User: The target is an antibiotic biosynthesis monooxygenase from Actinomycetes: MFTFINRFTVSGDPVEFEQVLARLHGFMKAQPGYGSHQLYRSKKDPQIYVEIAHWDDPDAHRTAVSSPGFAERIGELRQLTTADPAPFAAVELAEVPA

The starting binder is a nanobody: QVQLQESGGGLVQAGGSLRLSCAASGTISNFYRLGWYRQAPGKEREFVAAILLSVYTNYADSVKGRFTISRDNAKNTVYLQMNSLKPEDTAVYYCAVDRGGGPTSGEYEYWGQGTQVTVSS

The two are predicted to dock like this:
């Protein structure tokens, strides 16, 4: 499993951002190896969003973001927001004996 | 608007190394892709390496394991480290950046003027 986390700092209209992101996500949902996603909006700063996505493997995600369909859609999003995307690994915290 | 200027090209013997630099005059921190392309005389321009979303690096098969693309955000600069150079690597090398929204493959928004790399046997 591959985890991708992207922090958005929206500079444009958040309503328009959500509409544009929904179209990009519609494309990504159809790509081989797409697993799931969740989008969160900060309660402290409503211009901040965090996306957490899961894919079967990093090559599936790489292929999707390299595709013409992704390239067509990312430019509009990038005019509304800056982003800080990165891969993440799950960390299992040690159990402490009772 | 972004202006790109490559440097670091030159003449090198086969097996040698060069590091190309691409200085950008404008902000490139939020670009979809940053890339290097090359063109040998009488040939079409071909893909060498790219950084996508600041997350992935992609390489042409002919350069994998020998070339490394990187960036320095503080200097607004993209690099191409070229090791184990071969005569077949002889070309003009171009840096390019793209914000996205151009679906035609190979369609980058901004290109540098190019820097010559010549690898002698």

Where does it sit?

Advisor: Against a helical stretch of the target, from His61 to Arg78, and the neighbouring strands. Binder Asn30 and Tyr32 in CDR1 meet target Arg78 and Phe70 respectively, CDR2 reaches from target Arg62 to Pro87, and CDR3 touches target Ala71. Numbering is sequential along each chain, not an antibody scheme. All structures and outcomes here are computed predictions, untested by experiment.

User: What does mutating binder valine 55 to isoleucine do?

Advisor: Predicted binding is improved. This CDR2 residue keeps its contacts with target Pro85 and Pro87 and now reaches Phe4, so the extra carbon probably fills out a hydrophobic patch. This becomes the working design, against which the next trial is judged.

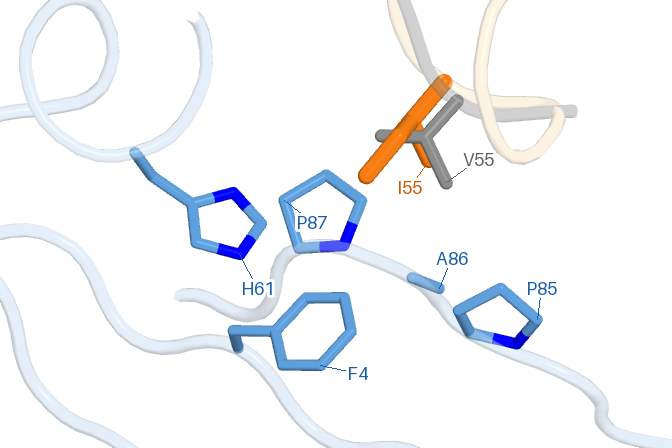
Valine 55 to isoleucine, with the old side chain gray, the new orange, and target residues including Phe4, Pro85 and Pro87 blue. Throughout, dashed lines are the polar contacts of just the one model drawn; some don't hold up in repeat predictions, and the text doesn't count them.

User: And tyrosine 32 to tryptophan, leucine 52 to threonine and serine 105 to phenylalanine?

Advisor: Together they are predicted to be severely damaging. The binder cannot be placed reliably, so its new contacts are unknown. Tryptophan may fit poorly where tyrosine bonds to the backbone of target Val65, but no single mutation can be blamed.

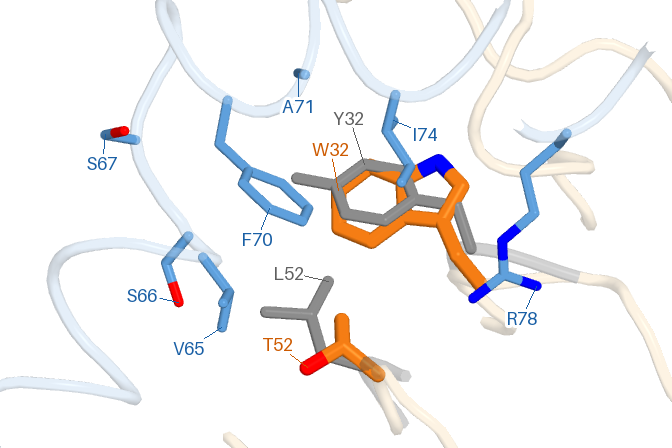
Tyrosine 32 to tryptophan and leucine 52 to threonine, overlaid on the earlier pose near target Val65 and Phe70.

User: What about asparagine 58 to valine?

Advisor: It is predicted to be tolerated, with no clear gain, so asparagine stays. Binder positions 57 and 58 lose their hydrogen bonds to target Arg62, while binder Asn30 gains one to the backbone of target Arg78, perhaps compensating.

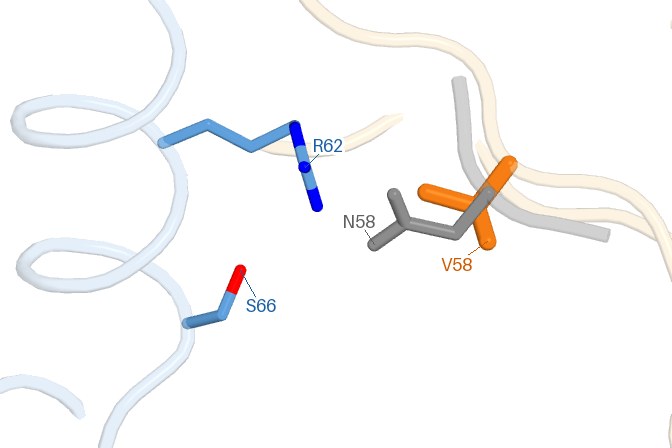
Asparagine 58 to valine, beside target Arg62 and Ser66.

User: Serine 54 to asparagine, threonine 104 to serine and glutamate 109 to leucine?

Advisor: The predicted effect is positive, and all three join the working design. None of these CDR2 and CDR3 positions touches the target consistently before or after, so contacts do not explain the gain.

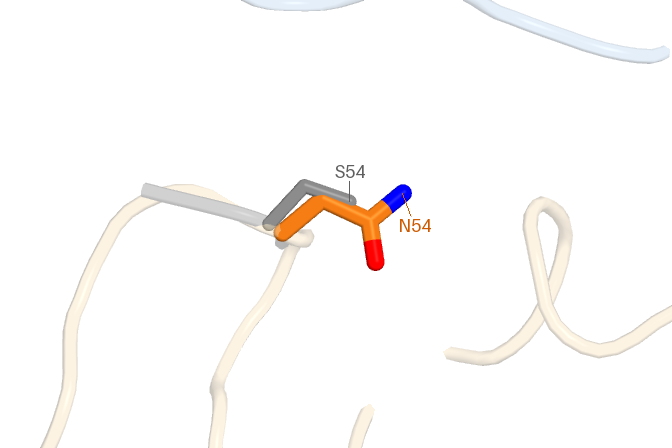
Serine 54 to asparagine, with no target residue near enough to draw.

User: How does glycine 100 to asparagine fare?

Advisor: It is expected to reduce affinity, and glycine stays. Glycine only grazes the target helix, whereas asparagine rests against target Gly75. However, binder Gly101 loses its backbone hydrogen bond with target Ala71, suggesting that the added side chain shifts CDR3.

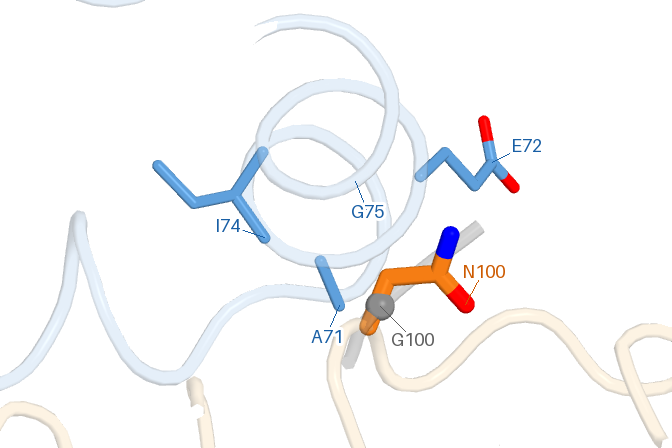
Glycine 100 to asparagine, near target Ala71 and Gly75.

User: And tyrosine 32 to asparagine?

Advisor: Predicted binding is sharply reduced. Tyrosine lies against target Phe70, Ala71 and Ile74 and hydrogen bonds to the Val65 backbone. Asparagine, apparently too short and polar for this surface, keeps only Ile74. Binder Asn30 also loses packing with target Arg78 and a bond to the Thr81 backbone.

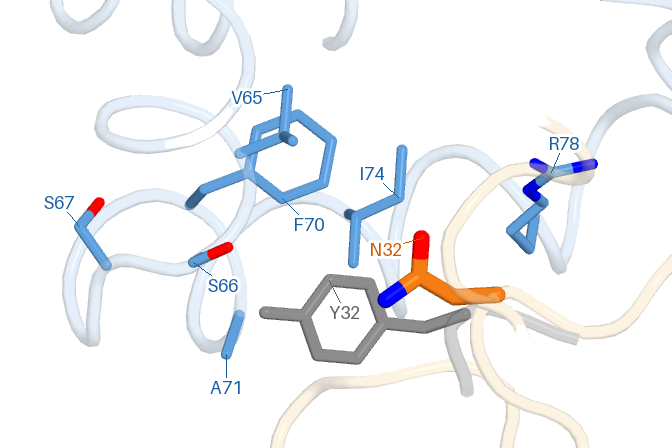
Tyrosine 32 to asparagine, with target Val65, Phe70 and Ile74.

User: What of leucine 52 to valine, isoleucine 55 to valine and asparagine 58 to lysine?

Advisor: This trial is predicted to destabilize the complex greatly, leaving no dependable binding geometry. The valines shorten side chains that meet target Val65 and Phe4, and lysine brings positive charge near target Arg62. Any of these could contribute.

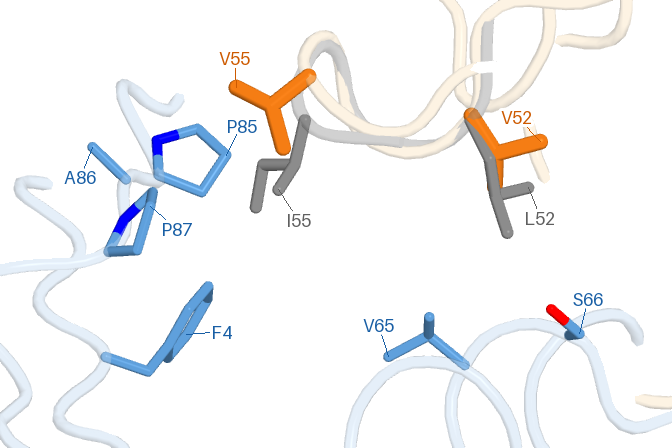
Leucine 52 and isoleucine 55 each to valine, overlaid on the earlier pose near target Phe4, Val65 and Pro87.

User: Tyrosine 32 to phenylalanine?

Advisor: The predicted effect is negative. The ring still meets target Phe70, Ala71 and Ile74, but without the hydroxyl it cannot bond to the Val65 backbone. That bond seems to matter, since a new contact between binder Ile55 and target Ala86 does not make up for it.

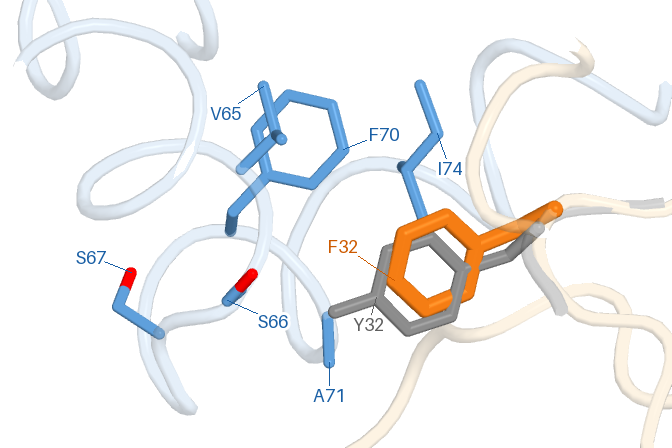
Tyrosine 32 to phenylalanine, beside target Val65, Phe70 and Ala71.

User: How about tyrosine 32 to leucine with asparagine 58 to tyrosine?

Advisor: The pair is predicted to be damaging. Binder Tyr58 lies against target Arg62 and hydrogen bonds to it and Ser66. Binder Leu32 keeps target Phe70 and Ile74 but loses Ala71 and the Val65 bond, which plausibly outweighs those gains.

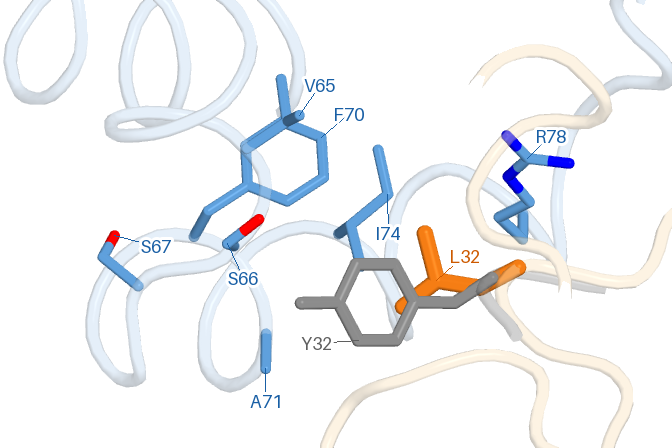
Tyrosine 32 to leucine, near target Val65, Phe70 and Ile74.

User: Tyrosine 32 to lysine, tyrosine 56 to phenylalanine and asparagine 58 to glutamine?

Advisor: These are expected to reduce affinity greatly, and no trustworthy placement emerges. The original residues hydrogen bond to target Val65, His61 and Arg62 respectively, so several anchors may be disturbed at once.

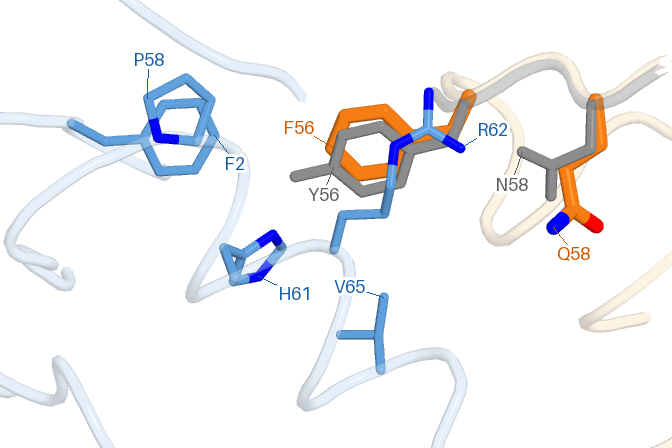
Tyrosine 56 to phenylalanine and asparagine 58 to glutamine, overlaid on the earlier pose near target His61 and Arg62.

User: What happens with serine 29 to aspartate, tyrosine 32 to phenylalanine and glycine 100 to threonine?

Advisor: The predicted effect is strongly negative. Binder position 29 remains without a steady partner, Phe32 loses the tyrosine's contacts and merely brushes target Arg78, and binder Thr100 skims the helix. The bond between binder Gly101 and target Ala71 disappears again, as does binder Asn30's packing with target Arg78. Both loops appear to loosen.

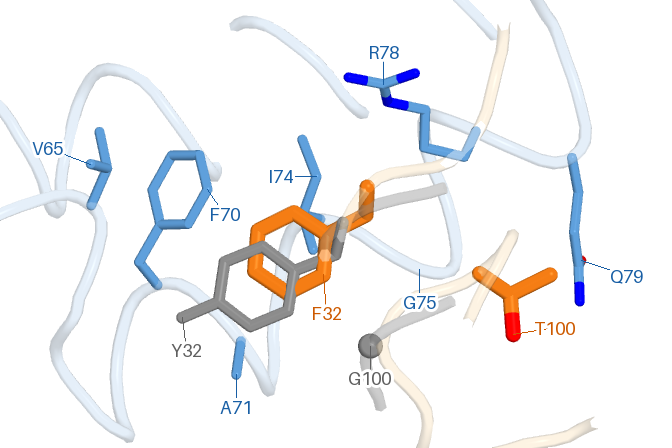
Tyrosine 32 to phenylalanine and glycine 100 to threonine, near target Ile74, Gly75 and Arg78.

User: And isoleucine 55 to tyrosine?

Advisor: It is predicted to destabilize the complex, so isoleucine stays. Tyrosine keeps target Pro87 but loses Phe4 and Pro85, and binder Leu52 comes off target Val65. The ring is probably too bulky for this patch.

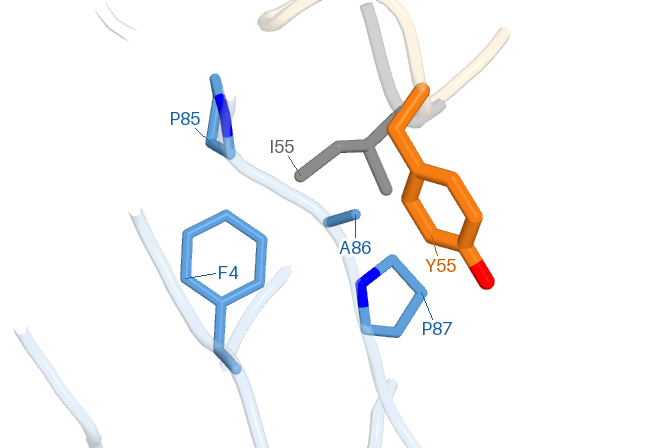
Isoleucine 55 to tyrosine, with target Phe4, Pro85 and Pro87.

User: Tyrosine 56 to asparagine with serine 105 to tyrosine?

Advisor: Predicted binding is greatly reduced, and the binder's position becomes uncertain. Binder Tyr56 bonds to target His61 and nestles against His61, Arg62 and Val65, while binder Ser105 has no stable contact. Losing the ring is the likelier cause, though this trial does not isolate it.

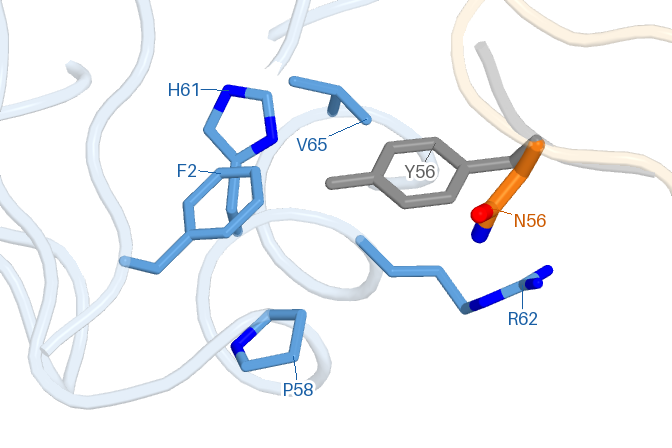
Tyrosine 56 to asparagine, overlaid on the earlier pose near target His61, Arg62 and Val65.

User: What does leucine 53 to phenylalanine do?

Advisor: It is expected to reduce affinity. This CDR2 residue keeps target Val65 and Phe70 and adds Ile74, Arg78 and Pro85, while binder Ile55 gains target Ala86. The contacts do not explain the decline; touching more of the target need not mean fitting better.

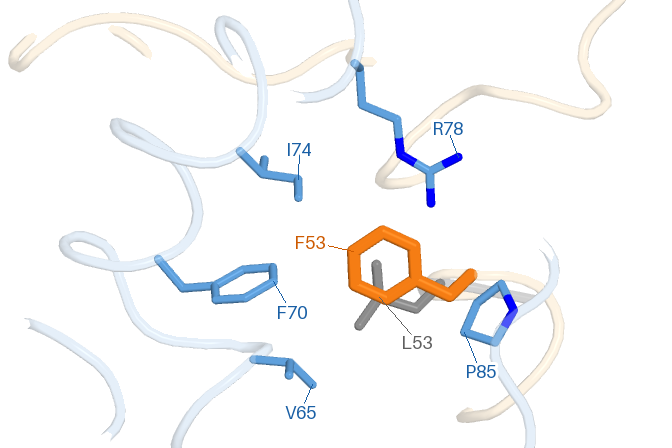
Leucine 53 to phenylalanine, among target Val65, Phe70, Ile74, Arg78 and Pro85.

User: Leucine 52 to isoleucine with glycine 102 to lysine?

Advisor: The pair is predicted to be advantageous and enters the working design. Isoleucine preserves leucine's contacts with target Val65 and Ser66. Lysine reaches target Glu72, where glycine has no regular partner, and binder Asn58 gains a hydrogen bond to target Ser66. The opposite charges of lysine and glutamate may help, but the mutations' effects cannot be separated.

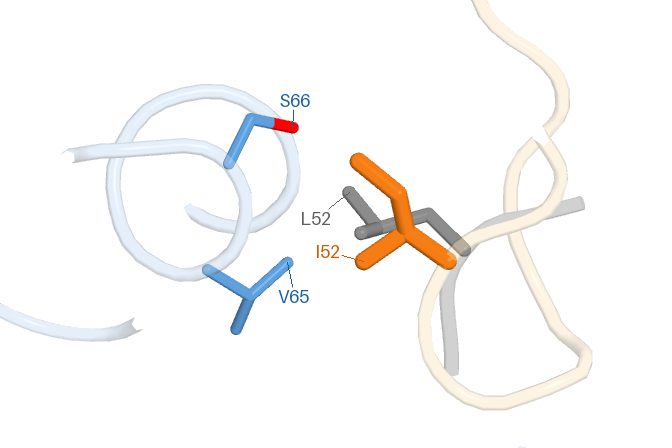
Leucine 52 to isoleucine, beside target Val65 and Ser66.

User: And leucine 53 to proline?

Advisor: That is predicted to be highly damaging, with no reliable arrangement of the complex. Proline removes the side chain that meets target Val65 and Phe70, and its constrained backbone may distort CDR2.

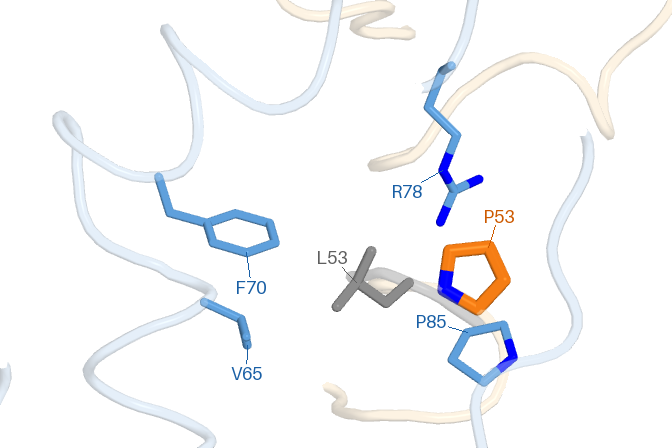
Leucine 53 to proline, overlaid on the earlier pose near target Val65 and Phe70.

User: How does asparagine 30 to glutamine fare?

Advisor: It is expected to enhance affinity and is carried forward. The residue keeps its backbone hydrogen bond to target Arg78, and now also contacts Thr82 and bonds to the Ala83 backbone. The extra methylene probably lets the amide reach that strand.

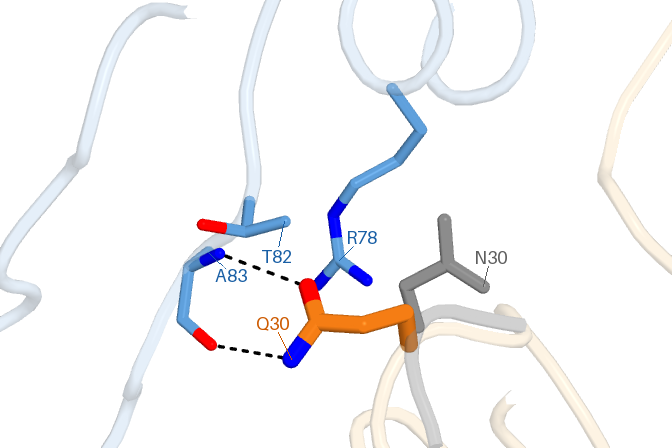
Asparagine 30 to glutamine, with target Arg78, Thr82 and Ala83.

User: Serine 29 to tryptophan with isoleucine 52 to threonine?

Advisor: Predicted binding is much reduced. Tryptophan gives up serine's glancing contact with target Arg78 and finds no steady replacement. Where isoleucine sits against target Ser66, threonine only grazes Val65 and Ser66. Poorer packing by a smaller, polar residue is plausible, though tryptophan may contribute.

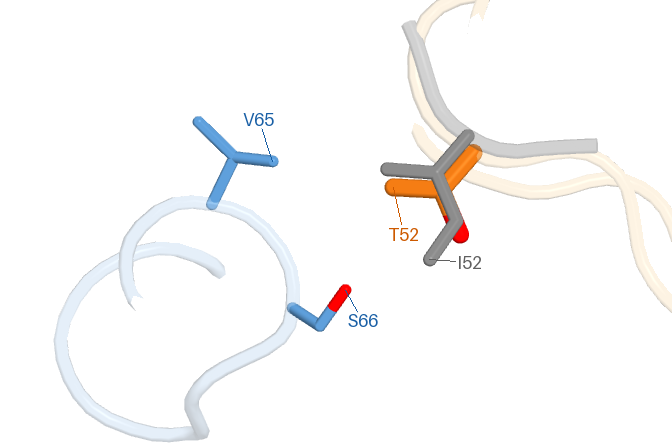
Isoleucine 52 to threonine, near target Val65 and Ser66.

User: Phenylalanine 31 to leucine, tyrosine 56 to glycine and glycine 101 to methionine?

Advisor: They are predicted to destabilize the complex severely, leaving the new contacts undetermined. Binder Phe31 only brushes target Arg78, so likelier causes are removing the ring beside target His61 and altering the glycine that bonds with target Ala71.

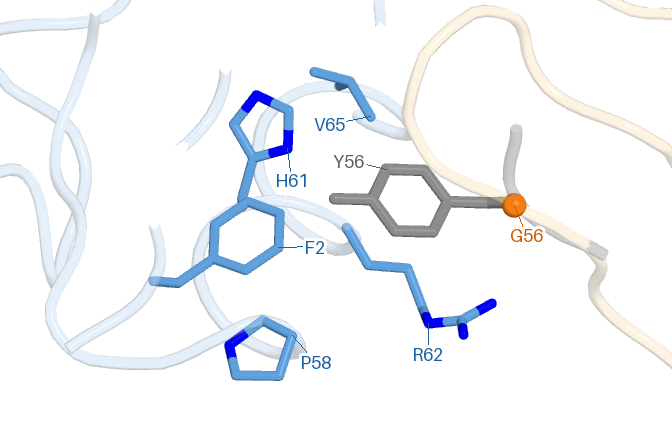
Tyrosine 56 to glycine, overlaid on the earlier pose near target His61, Arg62 and Val65.

User: Which design comes out best?

Advisor: The one carrying Gln30, Ile52, Asn54, Ile55, Lys102, Ser104 and Leu109. Its predicted binding is greatly improved over the start, and its interface is modelled with confidence.

Its sequence is: QVQLQESGGGLVQAGGSLRLSCAASGTISQFYRLGWYRQAPGKEREFVAAIILNIYTNYADSVKGRFTISRDNAKNTVYLQMNSLKPEDTAVYYCAVDRGGKPSSGEYLYWGQGTQVTVSS

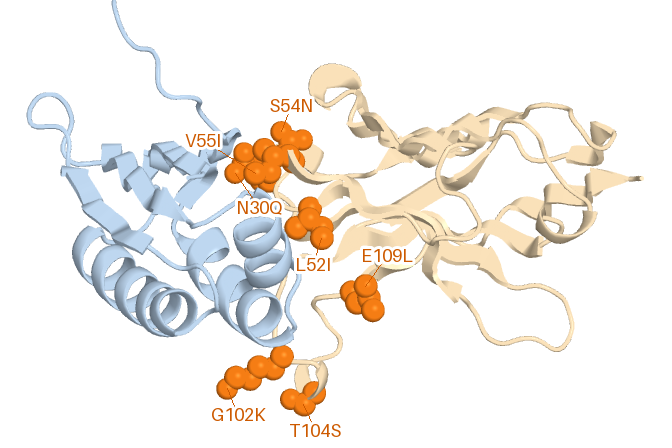
The final complex, with the target pale blue, the binder pale orange and side chains that differ from the start as orange spheres.

User: What does this target want from a binder?

Advisor: The predictions favor tyrosines that combine packing with hydrogen bonding. Binder Tyr32 covers target Phe70, Ala71 and Ile74 while bonding to the Val65 backbone, and even phenylalanine falls short. Binder Tyr56 plays a similar part at target His61, although its replacements all come with other mutations.

They also favor medium aliphatic side chains in CDR2: Ile55 for target Phe4, Pro85 and Pro87, leucine at 53 for target Val65 and Phe70, and isoleucine or leucine at 52 beside target Ser66. Glutamine suits binder position 30, reaching the backbone of target Ala83. Lysine at 102 may suit target Glu72, while binder position 58 tolerates valine.

In the binder, the predictions argue against replacing either tyrosine, putting aromatic rings at 53 or 55, or putting proline at 53. Smaller residues at 52 look unfavorable too, though they appear only in combinations. Glycine is preferred at 100, where both variants with a side chain lose the backbone bond between binder Gly101 and target Ala71.